Designing a minibinder for dihydroneopterin aldolase

A tyrosine on a β-strand is the landmark of this site, offering a binder both an aromatic ring and backbone hydrogen bonds. The target is 7,8-dihydroneopterin aldolase, a folate biosynthesis enzyme, from the Bacteroidota/Chlorobiota group, and the binder has 90 residues. All structures and binding effects described here are computed, and none is measured.

Target sequence: MKKSLTKLTIKNLEFYAFHGVKDEEKKLGGRYQMDLELYYDSTNAIANDKLSSALNFEDILYTIAGELSQKNFNLIETLAHQILSVVADNYPILSKAIVRIRKFNIPFKGILDYIETEQYFERD

Starting binder: GNKFIVLLHDDGDVRLLFVLQEDEDDEDEDYVEWHAFDLDKEEAKKVRKAIRNAGDLNDEEAVEELKELVEELMPKKDEIEVFTVPKKKQ

Predicted complex (target, then binder):
Amino acid sequence: MKKSLTKLTIKNLEFYAFHGVKDEEKKLGGRYQMDLELYYDSTNAIANDKLSSALNFEDILYTIAGELSQKNFNLIETLAHQILSVVADNYPILSKAIVRIRKFNIPFKGILDYIETEQYFERD
Amino acid sequence: GNKFIVLLHDDGDVRLLFVLQEDEDDEDEDYVEWHAFDLDKEEAKKVRKAIRNAGDLNDEEAVEELKELVEELMPKKDEIEVFTVPKKKQ
């Protein structure tokens, strides 16, 4: 019997950071928001009811914080790619992950609320 | 400069994650330090409001107010989790 993947979601994680191309973005920073959707086979964790067999969400947040502390990026696409890469490298149990990053400091405030990028990976 | 990242997780136990960057003329540092500590609901509301205000006004005063709030809420150094990450070279 084919088993479905478990989806776990971190939603609406807000952060303030200094990404961007313009000097003002680098000096004053901006508000960002992120979603992360993680897909994995939870069969062993459920069967044993053990955290050691499950995806540790606190560890994931610390891993992302460590990546965010490394450097600022010019493009939110690059930021999203780096977050996705560090998650893929550190959590081989993941079959798929999706990241969405929203940037609220845009020149069309009042017309637009934010710009969003979405990226994903899948393992074969 | 004085840069920081503020990261909030909103599921009832809000955690503030941030980096205090020292002046760039400290050349002996091969590592980045970042800190984690918990906020109660009232504290988390203040931090989230400060983040949104800094984003909306986007001026030095609003950003400094966010920094000052984080520093005010920070526990004593021996009561916070401190993490060290090697600096990436680029």

That tyrosine is the target's Y16. In the starting model, binder V6 and L8 pair with the backbone of Y16 and E14, the binder's sheet faces the target helix bearing Y62, and its helices reach target L28 and R31. Each round alters the incumbent, the best design so far. Substitutions always name binder residues, and their contact partners belong to the target.

Round 1 tests F83N in the fourth strand, where the phenylalanine rests on Y62. As a variant of the incumbent, F83N is predicted to be about as effective a binder, and the starting design stays. The asparagine finds no lasting partner, and binder R15 and L17 also lose contacts with Y62. This aromatic pairing therefore appears dispensable.

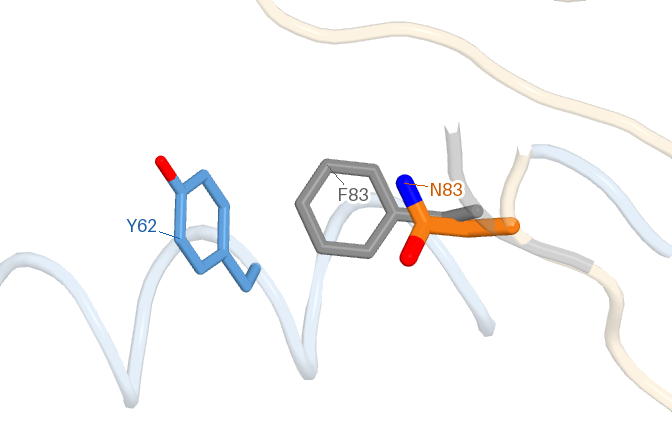
F83N beside target Y62, with the old side chain gray, the new one orange and target residues blue. In every panel, a dashed line is a polar contact in that particular model; some don't hold up in repeat predictions, and the text doesn't count them.

Round 2 combines D56N and V63I. In the first helix, D56 makes a backbone hydrogen bond to K109; in the second, V63 lies against L28. With both installed, the binder is expected to prove far inferior, and they are dropped. The variant cannot be placed reliably on the target. Losing a negative charge near a lysine may be costly, but this round cannot separate the substitutions.

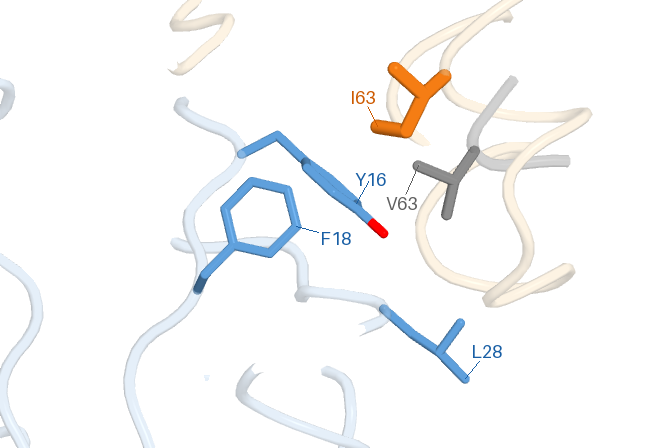
V63I with target Y16, F18 and L28.

Round 3 introduces L7M and G55A. The first-strand leucine touches L13 and F15, and the first-helix glycine hydrogen-bonds to N105 through its backbone. The variant's modelled grip tightens, making it the incumbent. M7 only grazes L13 and E14, while A55 meets R31 and makes backbone hydrogen bonds to N105 and K109. Alanine might steady the helix and flexible methionine might ease the fit, but neither is tested alone.

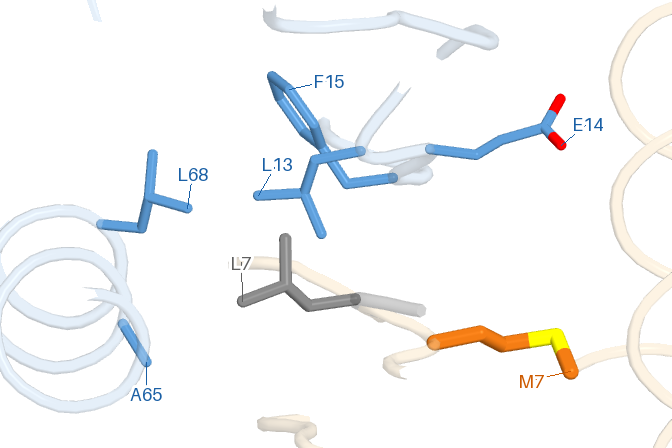
L7M among target L13, E14, F15, A65 and L68.

Round 4 pairs A55M with P86A. A55 holds the contacts just described, and P86, in the fourth strand, brushes Q70. On this prediction, the pair would make binding much weaker, and it is discarded. No dependable bound structure emerges. Methionine may be too long for the space beside R31, or removing proline may relax the end of the strand.

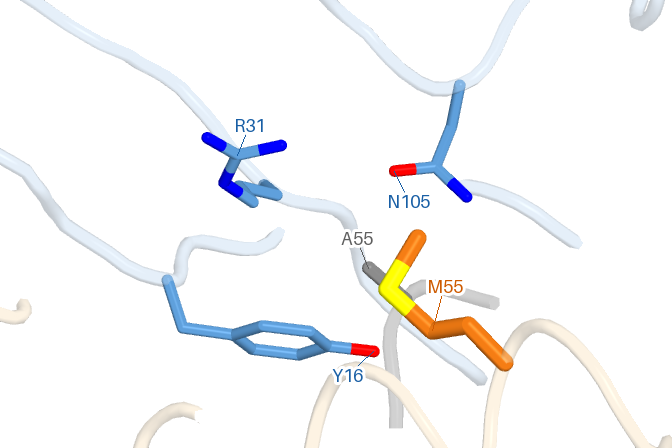
A55M laid onto the earlier design's pose, with target Y16, R31 and N105.

Round 5 tests D59E and K88E, at loop positions that lightly touch L28 and Q70, respectively. Incorporating them is predicted to reduce affinity sharply, so the incumbent stands. The binding arrangement is again uncertain. A glutamate at position 88 could be repelled by target E67, the lysine's salt-bridge partner in the starting model, although D59E may also contribute.

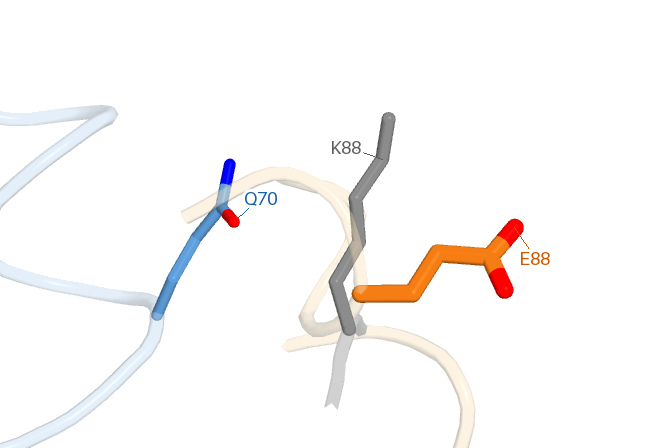
K88E laid onto the earlier design's pose, beside target Q70.

Round 6 makes E60R in the second helix, where the glutamate forms a salt bridge with K27. This variant is a weaker binder in the prediction and is set aside. The arginine merely skims L28, and binder R15 and W34 lose their packing with Y62. Putting a positive charge near the target's lysine is a plausible cause.

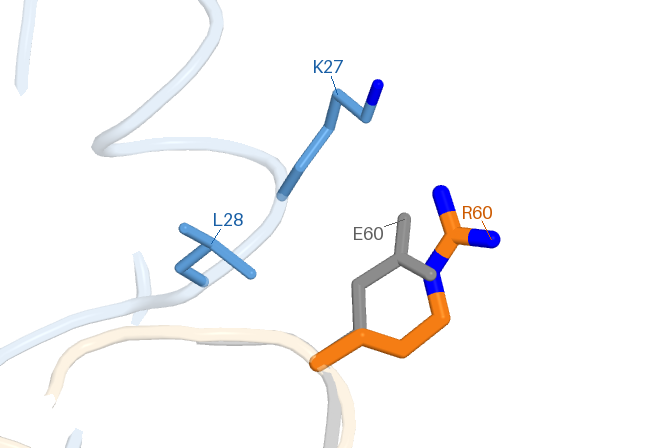
E60R near target K27 and L28.

Round 7 brings in V14K and K88R, both in loops. The valine has no regular partner, and the lysine only brushes Q70. With these installed, the binder is expected to prove far superior, and it becomes the incumbent. K14 forms a salt bridge with E58, while R88 forms one with E67, lies along Q70 and hydrogen-bonds to it through the backbone. Matching acidic residues at both ends of the target helix probably explains the gain, though each substitution's share is unknown.

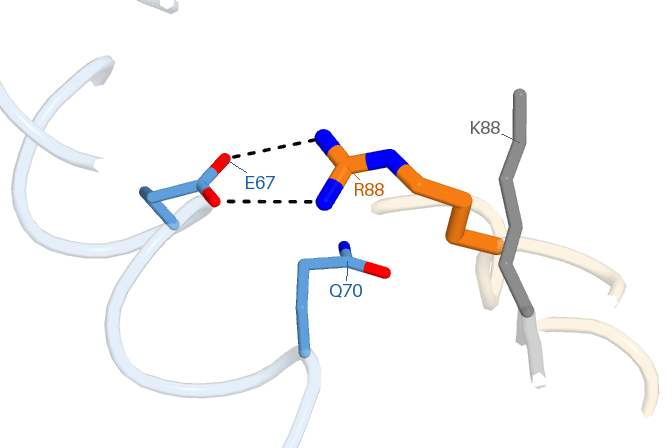
K88R with target E67 and Q70.

Round 8 couples M7Y with R52D. M7 now nestles among L13, F15, L61 and A65, while first-helix R52 lies against the like-charged R31. The predicted grip loosens, and neither substitution is kept. Yet Y7 extends to I64 and L68 and hydrogen-bonds to the L61 backbone, and D52 forms a salt bridge with R31. The ring may crowd the hydrophobic patch, or the aspartate may suffer from its closeness to target E14.

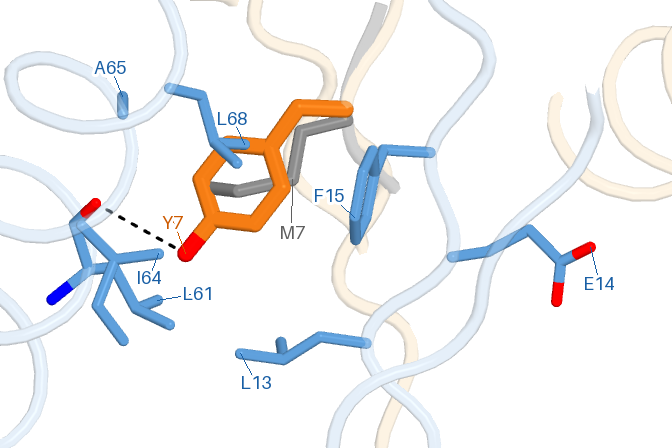
M7Y among target L13, F15, L61, I64, A65 and L68.

Round 9 tries I5M in the first strand, where the isoleucine currently touches S69. On this prediction, it would make binding little different, so the incumbent remains. The methionine reaches A17 and L68 instead, apparently trading one modest contact for others of similar worth.

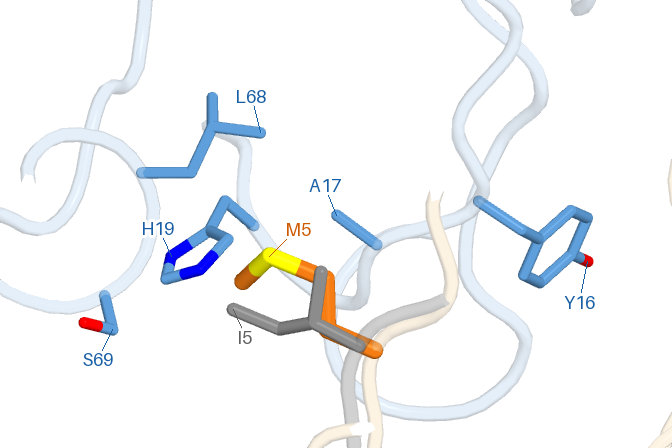
I5M with target A17, L68 and S69 nearby.

Round 10 tests N2P in the amino-terminal loop, where the asparagine has no consistent contact. Incorporating it is predicted to boost affinity, and this variant takes over as incumbent. The proline settles against S69, Q70, K71 and N72, and binder E81 regains a hydrogen bond to Y62. The rigid ring probably orders a loose terminus while covering the end of the target helix.

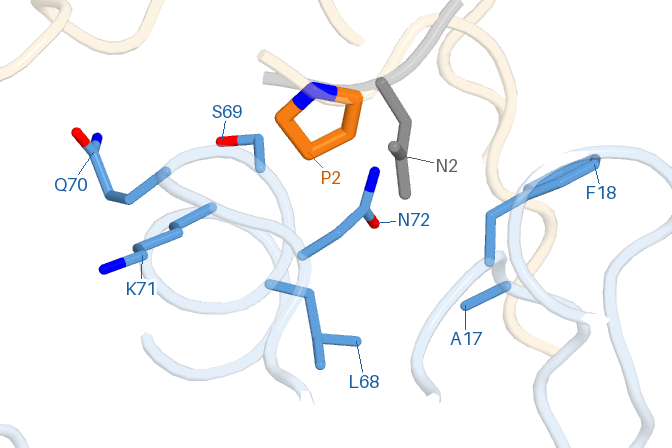
N2P beside target S69, Q70, K71 and N72.

Round 11 combines E60D and V63I, whose original residues bridge to K27 and touch L28, respectively. The variant is computed to bind about as well as the incumbent, which is retained. The shorter D60 loses the salt bridge, while I63 contacts both Y16 and L28. Tolerance of V63I here points toward D56N as the trouble in round 2, although the background has changed.

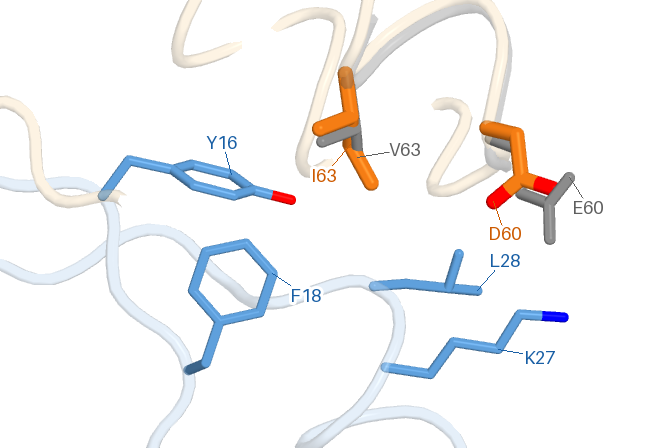
V63I and E60D with target Y16, F18, K27 and L28.

Round 12 pairs M7W with R52V. The methionine still sits among L13, F15, L61 and A65, and the arginine against R31. With both installed, the binder is expected to prove inferior, and they are dropped. W7 additionally reaches I64 and L68, V52 still touches R31, and binder W34 loses its hydrogen bond to S69. As in round 8, an aromatic residue at position 7 accompanies removal of R52, so either excess bulk or the missing arginine could be responsible.

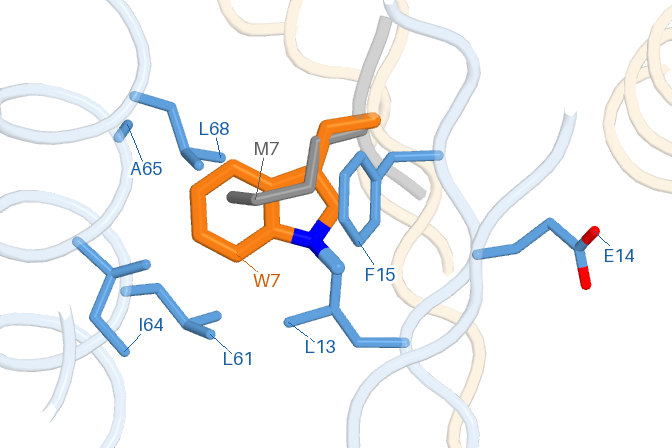
M7W among target L13, F15, L61, I64, A65 and L68.

Round 13 makes the reversion A55G, removing a methyl group that rests on R31. The modelled grip neither tightens nor loosens appreciably, and the incumbent keeps its alanine. The glycine makes a backbone hydrogen bond to N105, and binder R52 gains a salt bridge with E14. Either small residue seems adequate, which suggests that L7M mattered more in round 3, though this is a later background.

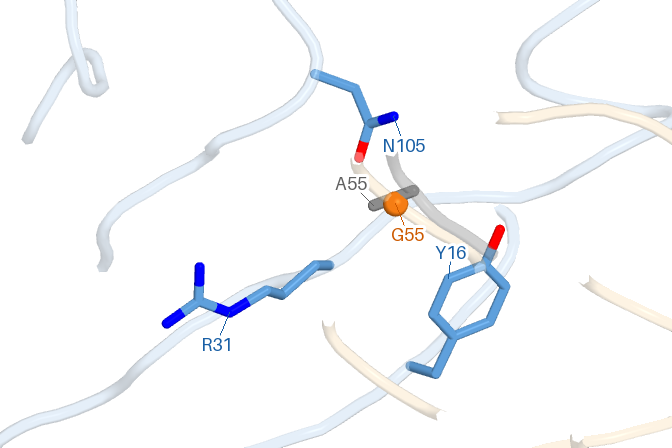
A55G near target Y16, R31 and N105.

Round 14 tests L57Q and K87Y. The first-helix leucine makes no persistent contact, and the loop lysine just reaches Q70. On this prediction, the pair would leave binding much the same, and it is not adopted. Q57 remains without a partner and Y87 only grazes S69 and Q70, so both positions seem peripheral.

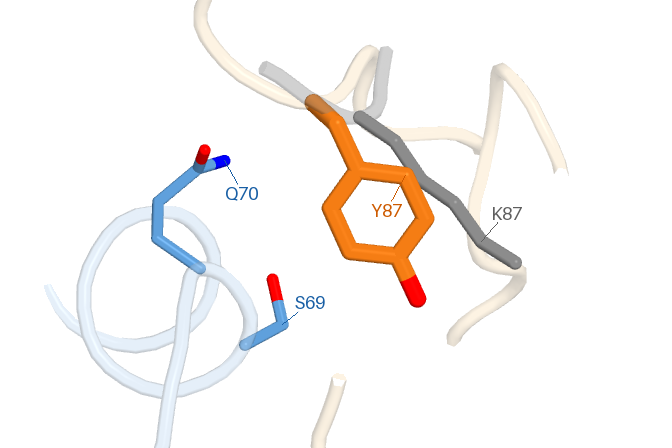
K87Y near target S69 and Q70.

Round 15 joins E60G to F83W, replacing the salt-bridge partner of K27 and a ring that leans on Y62. Incorporating them is not expected to alter affinity appreciably, and the incumbent stays. G60 hardly reaches L28, while W83 keeps the contact with Y62. Together with round 11, this suggests that the K27 bridge is optional and that E60R did more than simply remove it.

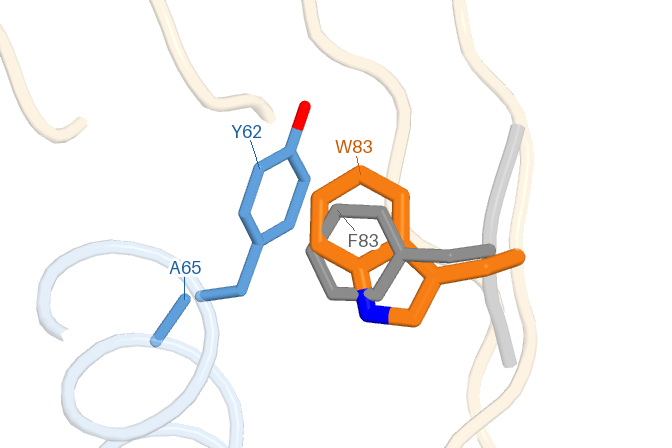
F83W with target Y62 and A65.

Round 16 introduces W34H and E81M. In the third strand, W34 covers A65 and S69, hydrogen-bonding to S69 and the A65 backbone; in the fourth, E81 hydrogen-bonds to Y62. This variant is predicted to be a weaker binder and is not kept. H34 retains S69 but loses A65, M81 scarcely meets Y62, and binder P2 slips away from S69, Q70 and K71. Both substitutions appear to loosen the hold on the target helix, in unknown proportion.

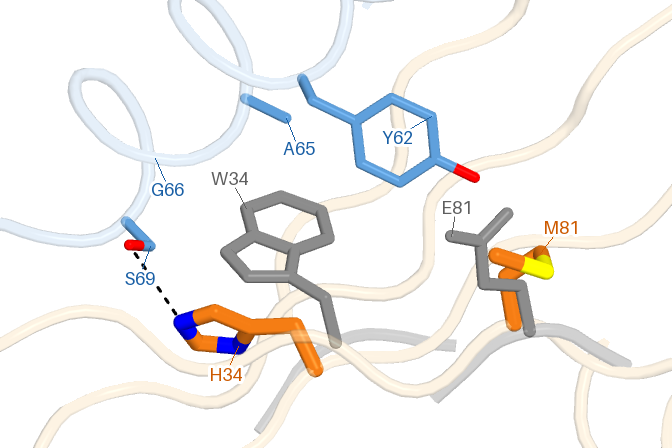
W34H and E81M with target Y62, A65, G66 and S69.

The best design overall comes from round 10 and carries N2P, L7M, V14K, G55A and K88R. It is predicted to bind far better than the starting design, and its interface is modelled with confidence.

Final binder: GPKFIVMLHDDGDKRLLFVLQEDEDDEDEDYVEWHAFDLDKEEAKKVRKAIRNAADLNDEEAVEELKELVEELMPKKDEIEVFTVPKRKQ

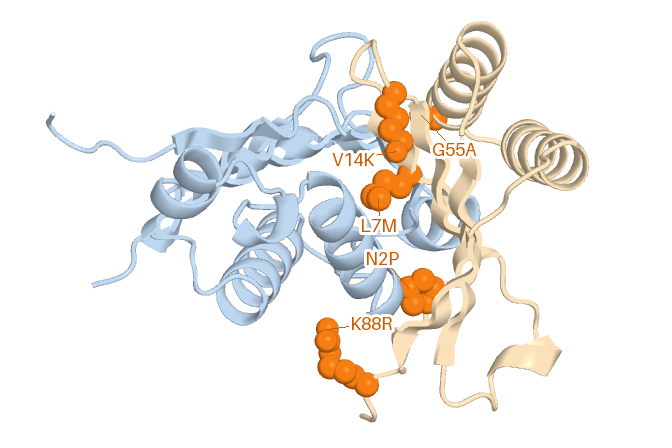
The final complex, with the target pale blue, the binder pale orange and side chains that differ from the start as orange spheres.

For this target, the predictions favor a binder that pairs its first strand, through positions 6 and 8, with target E14 and Y16 while gripping the neighboring helix. They favor positive side chains at binder positions 14 and 88, facing target E58 and E67, and proline at position 2 against target S69 to N72. A flexible hydrophobic residue at position 7 suits the patch of target L13, F15, L61 and A65. On evidence from paired substitutions, they also favor keeping binder W34 and E81 as hydrogen-bonding partners of the helix, D56 near target K109, a small residue at position 55 and proline at 86.

Binder positions 5, 57, 63, 83 and 87 appear tolerant of the changes tried, as does position 60 apart from arginine. The predictions argue against that arginine near target K27 and, less certainly, against glutamate at position 88 or a large aromatic residue at position 7 combined with loss of binder R52.